# An antibody meets a Streptomyces DUF3846 protein

Let's begin with a threonine, the middle one of three in a row, sitting just where a strand gives way to a loop. It belongs to our target, a DUF3846 domain-containing protein from Streptomyces.

Here is the target: MPPITIASSDDHRFALIIQPTGAFRLLAWLPVSTPHHALCCDTARPVDLTTTLTLWIDQDAAAYGEKPNRAAHGLIQLYRPAPLPYVGNVVLTGTPDSDGTAAGLSRPQALALIDLYLDTATVGLMPRPRS

And here is our starting antibody Fv: VH: EVQLVQSGAEVKKPGESLKISCKGSGYNVLFYEIGWVRQMPGKGLEWMGMIDPLNSFTYYSEKFKVQVTISADKSISTAYLQWSSLKASDTAMYYCARVPKPEPEDGMYWGQGTLVTVSS VL: DIVMTQTPLSLSVTPGQPASISCRSSQSLVNYIGYNRLHWYLQKPGQSPQLLIYEASNRASGVPDRFSGSGSGTDFTLKISRVEAEDVGVYYCMQGYTKAPTFGQGTKVEIK

This is the structural model for those sequences.
């Protein structure tokens, strides 16, 4: 099996996980990394926020009794309307390649997301809906 | 209403630098990528690249990767296309465009175009 | 890069007659979610391009129903059921499948 494009792997080595508690971590995003492993779920569902940024959720998290992710909800609403918070942990990556393989975030992408997340969390205001 | 307003036409000589602009308004500018498209005289449309104005991360088409620089100043909702040394072959109309979200929406919004003429 | 090939490159149509434009991509434009990432634009003389059809078959807001798109994967068609004078211009297909979209060569539509 040919390797995934080495240039994209070398430059894009991060994912951001946000827990319902508001805690967040940068994950090392390696060629073998997958959203369902990062979420510890059977099937991760993608939600494209832009052409370069994808949110991954556990589609079954509510059925398992996981809590709404209000912390991540504030961030997500800046990108697209979401009437209800997604449930459980969420993972942010680059948009998948043609094979469906989740790409990592570049360092500038990851740092900008963290800054934005912290701004939404510290202000405590609900983001305005996208027009 | 969604608007992308580009800087005015430019007449330049080979070897000169140039930076043209695209200012977005009427929408949440930070959360849409801005693309640049070249149209050489009498020719079709060519995608040059795009930028995420929130984090300044750029994606270039392979043809243009070393020929131009795409940048943004999010504080004034403006994206830029820049040449360090113009060539006569850079003579073209340049459009900026707001890249639509993956979901269906009203579509890509285009600026009015900036004509760049490079001649001695 | 994904190569987009349009045929014909020029089309001269009697008013009221149908027109059909083909677009072929060098690889499938179906993303892993299942959307055809193929779009059609019209550039009228002296104007910026405007969206006609997105994701192969959906008409953009305000586009008359005489425009229709079809196809999937690598082969796509734009049809105009009855060409009107206001439809003159150059039609482009564009793939939005990759982070570096590409356009077809364009099809110039004229009234004869």
């Amino acid at each position: 099996m040919p390797p995934i494009t080495i240039a994209s792997s070398d430059d894009h080595r991060f994912a951001l996980i946000i827990q319902p508690t508001g805690a967040f971590r940068l994950l090392a995003w390696l060629p073998v990394s997958t959203p369902h492993h990062a979420l510890c779920c059977d099937t991760a569902r993608p939600v494209d926020l832009t052409t370069t940024l994808t949110l991954w959720i556990d589609q079954d998290a509510a059925a398992y009794g996981e809590k709404p992710n209000r912390a991540a909800h504030g961030l997500i609403q800046l990108y697209r309307p979401a009437p209800l918070p997604y449930v459980g942990n969420v993972v942010l990556t680059g948009t998948p390649d043609s094979d469906g393989t989740a790409a990592g975030l570049s360092r500038p992408q990851a740092l900008a997301l963290i800054d934005l997340y912290l701004d939404t969390a510290t202000v405590g205001l609900m983001p305005r809906p996208r027009s | 209403e969604v608007q992308l307003v580009q800087s005015g036409a430019e007449v330049k000589k080979p070897g000169e630098s140039l930076k043209i602009s695209c200012k977005g308004s009427g929408y949440n500018v930070l959360f849409y990528e801005i693309g640049w498209v070249r149209q050489m005289p009498g020719k079709g449309l060519e995608w040059m690249g795009m930028i995420d104005p929130l984090n300044s991360f750029t994606y270039y088409s392979e043809k243009f990767k070393v020929q131009v620089t795409i940048s943004a100043d999010k504080s004034i909702s403006t994206a830029y296309l820049q040449w360090s040394s113009l060539k006569a072959s850079d003579t073209a109309m340049y459009y900026c465009a707001r890249v639509p979200k993956p979901e269906p929406e009203d579509g890509m919004y285009w600026g009015q175009g900036t004509l760049v003429t490079v001649s001695s | 890069d994904i190569v987009m090939t349009q045929t014909p490159l020029s089309l001269s149509v009697t008013p009221g007659q149908p027109a059909s434009i083909s677009c072929r991509s060098s690889q499938s434009l179906v993303n892993y979610i299942g959307y055809n990432r193929l779009h059609w634009y019209l550039q009228k003389p002296g104007q910026s391009p405007q969206l006609l059809i997105y994701e192969a078959s959906n008409r953009a807001s305000g586009v008359p129903d005489r425009f229709s798109g079809s196809g999937s994967g690598t082969d796509f068609t734009l049809k105009i059921s009855r060409v009107e004078a206001e439809d003159v211009g150059v039609y482009y297909c564009m793939q939005g499948y990759t982070k570096a979209p590409t356009f077809g060569q364009g099809t110039k539509v004229e009234i004869k």

Every structure and outcome I describe comes from prediction rather than measurement. Numbering is sequential along each chain. Antibody residues are marked heavy or light, and the rest are the target's. We compare each mutant with the baseline, the best design so far.

## 1. Heavy V99→Q

Heavy V99, in CDR-H3, just grazes T51. The glutamine substitution reduces predicted affinity. No reliable pose emerges, so we can only guess that a longer, polar side chain fits poorly here.

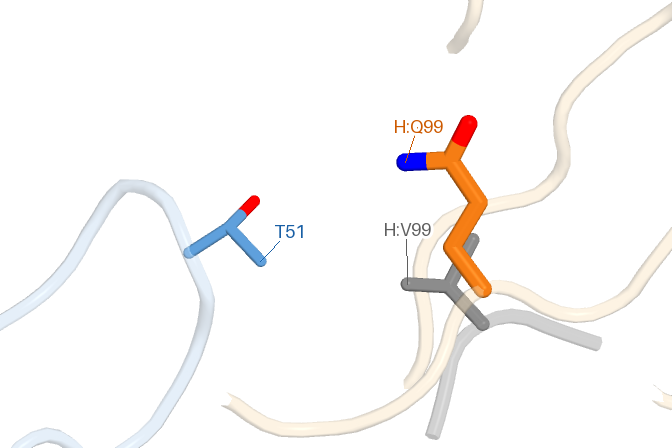
Heavy V99→Q beside T51, with the old side chain gray, the new one orange and the target blue. Throughout, dashed lines are the polar contacts of just the one model drawn; a bond that most other predictions lack is treated as absent in the text.

## 2. Heavy N55→Y, light Y97→F

Heavy N55, in CDR-H2, rests against Q109, and light Y97, in CDR-L3, against S98. All told, this mutant is predicted to bind more weakly. Its placement is uncertain, and either the added bulk or the missing hydroxyl could be responsible.

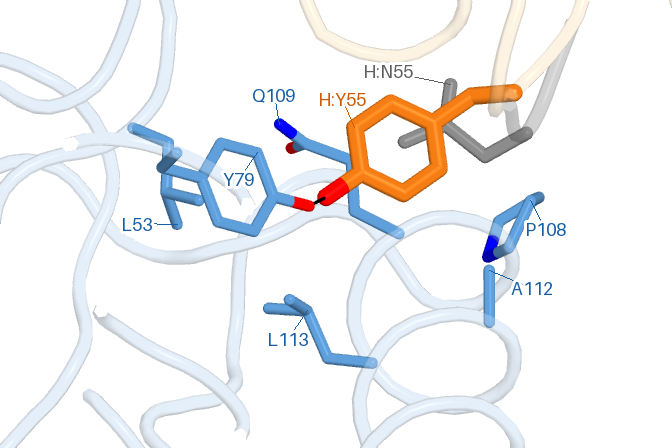
Heavy N55→Y near P108, Q109 and A112.

## 3. Heavy E33→Y, heavy Y59→N

Heavy E33, in CDR-H1, hydrogen-bonds to the side chains and backbone of T51 and T52, while heavy Y59, in CDR-H2, leans on T52. We expect this mutant to lose affinity. Its contacts are unresolved, but tyrosine probably cannot replace a carboxylate that accepts hydrogen bonds from several directions.

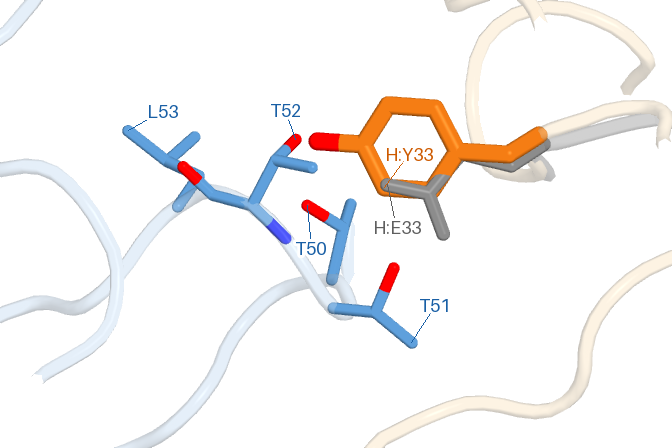
Heavy E33→Y, overlaid on the baseline pose, beside T50, T51 and T52.

## 4. Light Y32→V

Light Y32, in CDR-L1, lies against P46, P96 and G100. Compared with the baseline, the valine mutant is a weaker predicted binder. We have no dependable structure, but valine seems too short to cover those prolines as a ring can.

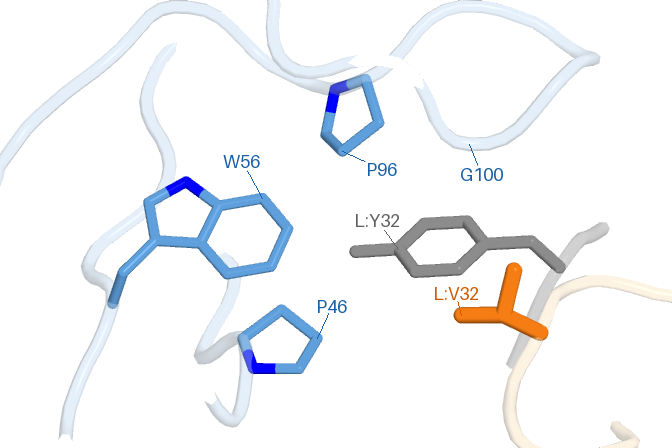
Light Y32→V, overlaid on the baseline pose, among P46, W56, P96 and G100.

## 5. Heavy F57→E, light Y97→L

Heavy F57, in CDR-H2, touches H12, S106 and Q109, and light Y97 touches S98. This mutant's modelled grip is tighter than before, so both mutations enter the baseline.

Heavy E57 hydrogen-bonds to S106, while light L97 makes no lasting contact. Elsewhere, light Y32 gains packing against D48, and heavy E33 loses its packing against T51. Glutamate may suit this polar patch better than phenylalanine, though we cannot divide the credit between the mutations.

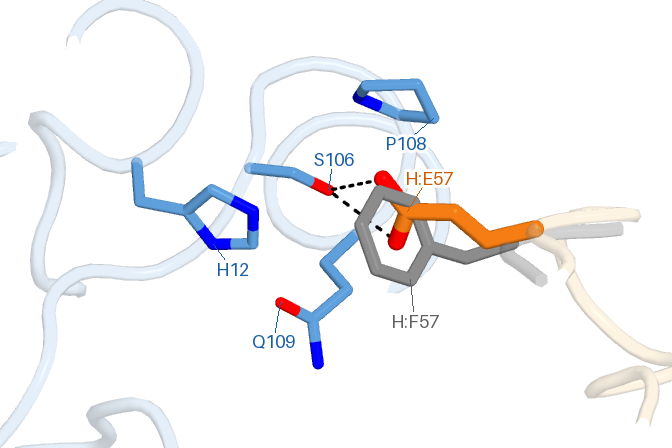
Heavy F57→E near H12, S106 and Q109.

## 6. Heavy K101→G, light G96→F

Heavy K101, in CDR-H3, hydrogen-bonds to the backbone of L49, while light G96, in CDR-L3, has no steady partner. Together, the substitutions sharply reduce predicted affinity. No convincing pose results. Glycine would give up that bond and might loosen the loop, but its effect isn't isolated.

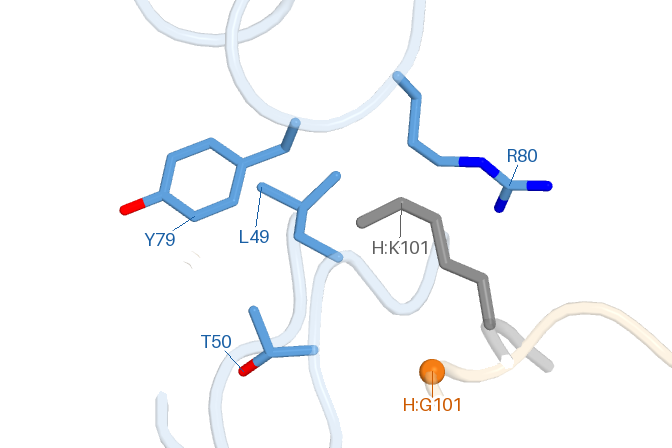
Heavy K101→G near L49, Y79 and R80.

## 7. Heavy E57→Y, light Y32→A

Heavy E57 bonds to S106. Light Y32 covers P46, P96 and G100, and now both touches and hydrogen-bonds to D48. All told, this mutant is predicted to bind far more weakly. Its geometry is unsettled, but the earlier valine result suggests that losing the light-chain ring contributes.

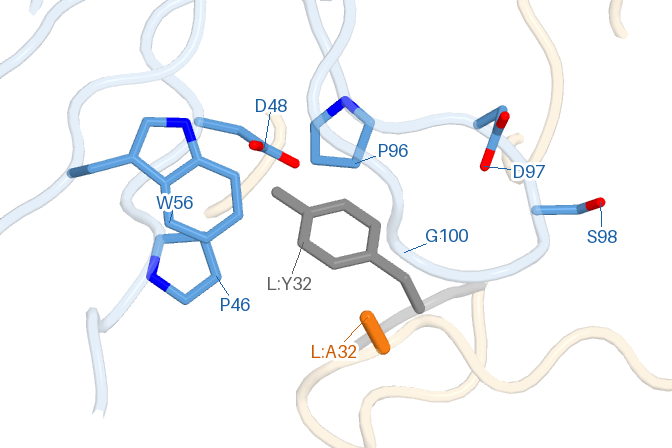
Light Y32→A among P46, D48, P96 and G100.

## 8. Heavy Y59→S, light Y32→Q

Here we replace the heavy-chain tyrosine on T52 and the light-chain tyrosine spanning D48 and the prolines. We expect this mutant to lose a great deal of affinity. It cannot be placed reliably. Both replacements can hydrogen-bond, so I suspect what's missing is broad aromatic surface.

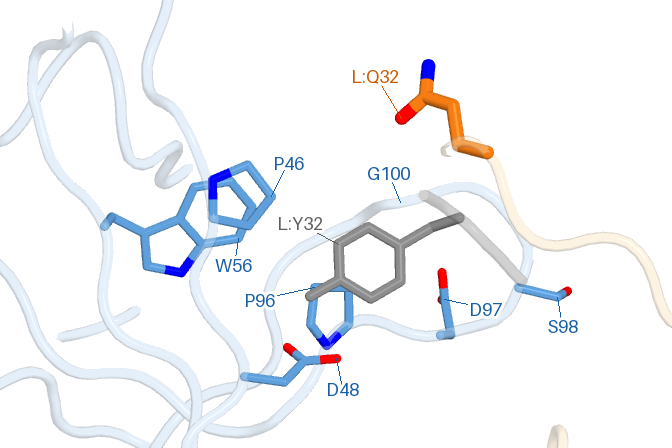
Light Y32→Q, overlaid on the baseline pose, near P46, D48 and P96.

## 9. Heavy E33→D, heavy Y59→T

Heavy E33 bonds to T51 and T52, and heavy Y59 still rests on T52. Against the baseline, this mutant is a weaker predicted binder, with no trustworthy pose. Aspartate keeps the charge but is a carbon shorter, so reach may matter, although the lost ring could equally explain the result.

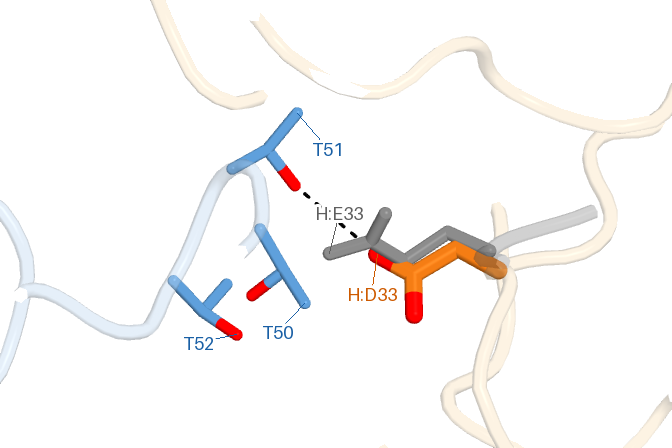
Heavy E33→D beside T50, T51 and T52.

## 10. Heavy P104→T

Heavy P104, in CDR-H3, has no consistent contact with the target. With threonine, the modelled grip is tighter, and we carry the mutation forward.

Heavy T104 only brushes R80, but the backbone of heavy P102 gains a hydrogen bond to that arginine. Perhaps removing a proline lets the loop settle, outweighing a new close approach between the negative charges of heavy E103 and the target's D48.

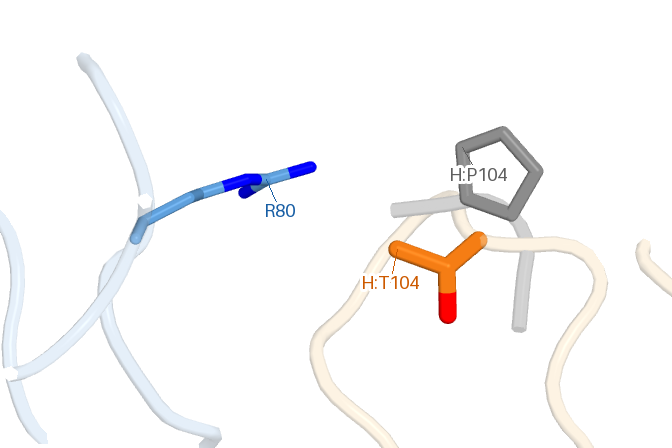
Heavy P104→T near R80.

## 11. Heavy P102→S

Besides its backbone bond to R80, heavy P102 nestles against D48, T50 and T51. The serine substitution greatly reduces predicted affinity. The new contacts are uncertain, but this proline plausibly supplies both packing surface and a backbone shape that suits R80.

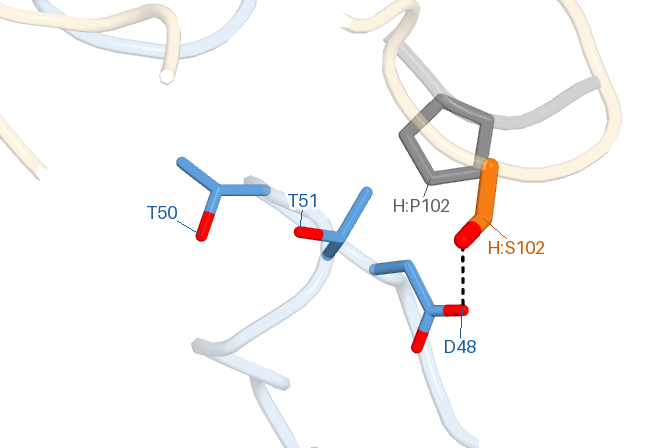
Heavy P102→S beside D48, T50 and T51.

## 12. Light I33→Q, light G96→F

Light I33, in CDR-L1, touches P46, while light G96 still lacks a partner. All told, this mutant is predicted to bind more strongly, and both mutations join the baseline.

Light Q33 stays against P46 and adds a hydrogen bond to D48, while light F96 reaches T51. Either could help. Since the phenylalanine is acceptable here, losing heavy K101 becomes the likelier explanation for mutant 6.

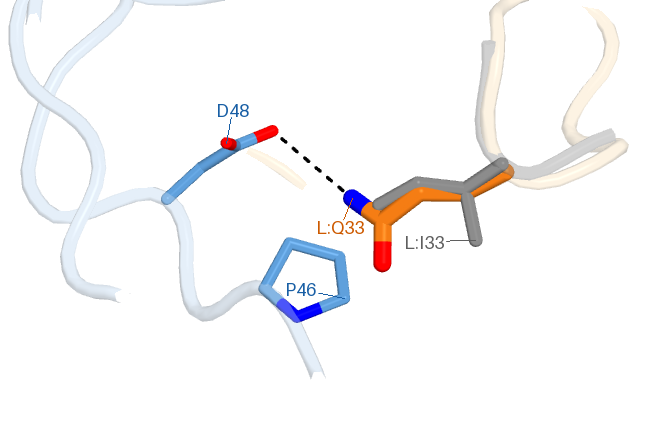
Light I33→Q beside P46 and D48.

## 13. Heavy N55→P, light R37→H

Heavy N55 sits against P108 and Q109, and light R37, in CDR-L1, skims T51. We expect this mutant to lose affinity. Heavy P55 keeps the same neighbours, while light H37 has no stable contact. Those small differences explain little, though proline might strain CDR-H2.

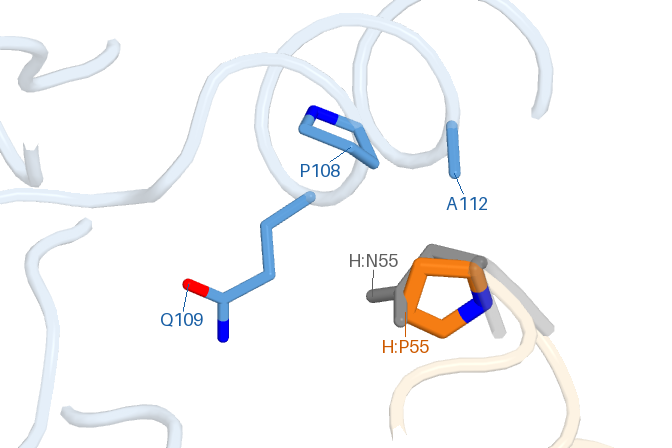
Heavy N55→P near P108, Q109 and A112.

## 14. Heavy E33→M, light F96→M

Heavy E33 now hydrogen-bonds across T50, T51 and T52, and light F96 presses on T51. Relative to the baseline, the double methionine mutant is a far weaker predicted binder.

Heavy M33 merely touches T52, and light M96 makes no steady contact. Losing the carboxylate's network is a likely cause, possibly compounded by losing the ring.

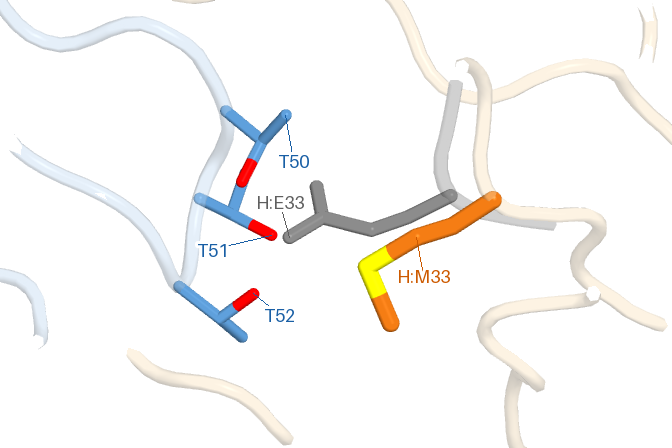
Heavy E33→M beside T50, T51 and T52.

## 15. Heavy L54→M, heavy E57→N

In CDR-H2, heavy L54 meets A112 on a helix, and heavy E57 bonds to S106. This mutant's modelled grip is much looser than before.

Yet both contacts survive, although heavy E33 stops packing against T51. The lost charge might matter, but the contacts don't account for so large a drop.

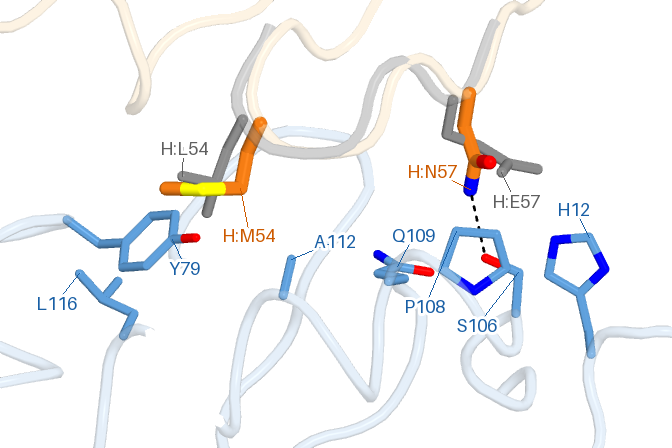
Heavy L54→M and heavy E57→N near H12, S106, Q109 and A112.

## 16. Heavy D52→F

Heavy D52, in CDR-H2, makes only glancing contact with the target's T52. The phenylalanine substitution reduces predicted affinity.

The ring settles against T50 and Y79, and heavy N28 gains a hydrogen bond to the backbone of L78. However, heavy E33 loses its bonds to T50 and T52, so the new packing apparently costs more than it brings.

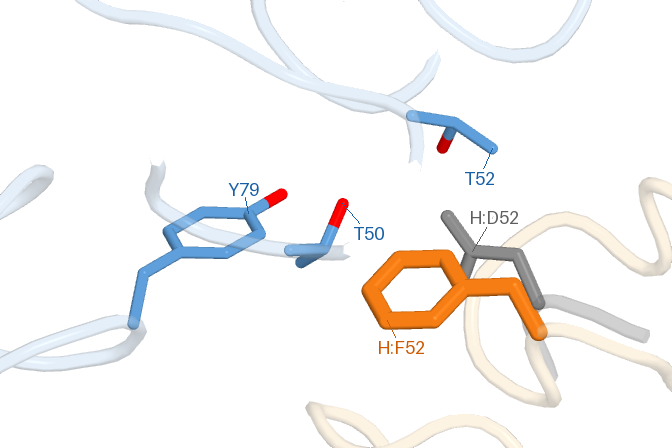
Heavy D52→F among the target's T50, T52 and Y79.

## What this target wants

Our best design is mutant 12, predicted to bind far better than the start. It carries heavy F57→E and P104→T, together with light I33→Q, G96→F and Y97→L.

Here is its sequence: VH: EVQLVQSGAEVKKPGESLKISCKGSGYNVLFYEIGWVRQMPGKGLEWMGMIDPLNSETYYSEKFKVQVTISADKSISTAYLQWSSLKASDTAMYYCARVPKPETEDGMYWGQGTLVTVSS VL: DIVMTQTPLSLSVTPGQPASISCRSSQSLVNYQGYNRLHWYLQKPGQSPQLLIYEASNRASGVPDRFSGSGSGTDFTLKISRVEAEDVGVYYCMQFLTKAPTFGQGTKVEIK

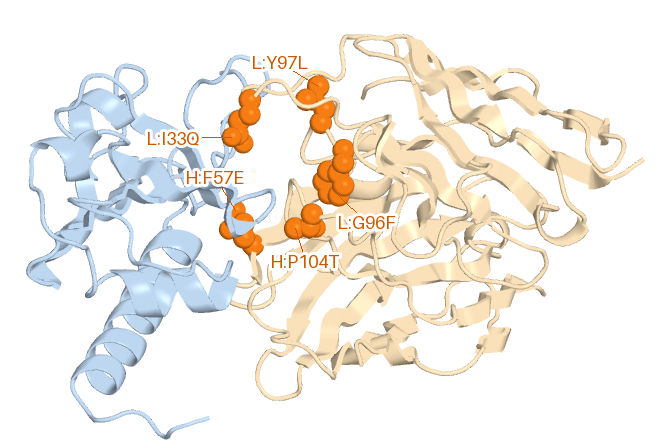
The final complex, with the target pale blue, the antibody pale orange and side chains that differ from the start as orange spheres.

So what do the predictions favor? At the threonines, they favor a glutamate at heavy 33 to accept hydrogen bonds, with rings packed nearby: heavy P102, heavy Y59 and light F96. Over P46 and P96 they favor tyrosine at light 32, which shares D48 with a glutamine at light 33. In CDR-H3, they favor lysine at heavy 101, bonding to the target's backbone, and threonine over proline at heavy 104.

Toward the helices, the favored design offers S106 a glutamate at heavy 57 and keeps heavy L54 and N55 in contact. Heavy F31, which is never varied, covers L78, Y79 and L116.

Single mutations support the choices at light 32 and heavy 52, 99, 102 and 104, while the other preferences rest on pairs and are less certain. The predictions argue against shrinking light Y32, swapping heavy P102 for serine or putting glutamine at heavy 99. They also argue against adding bulk at heavy 52, where it appears to disturb the hydrogen bonds to the threonines.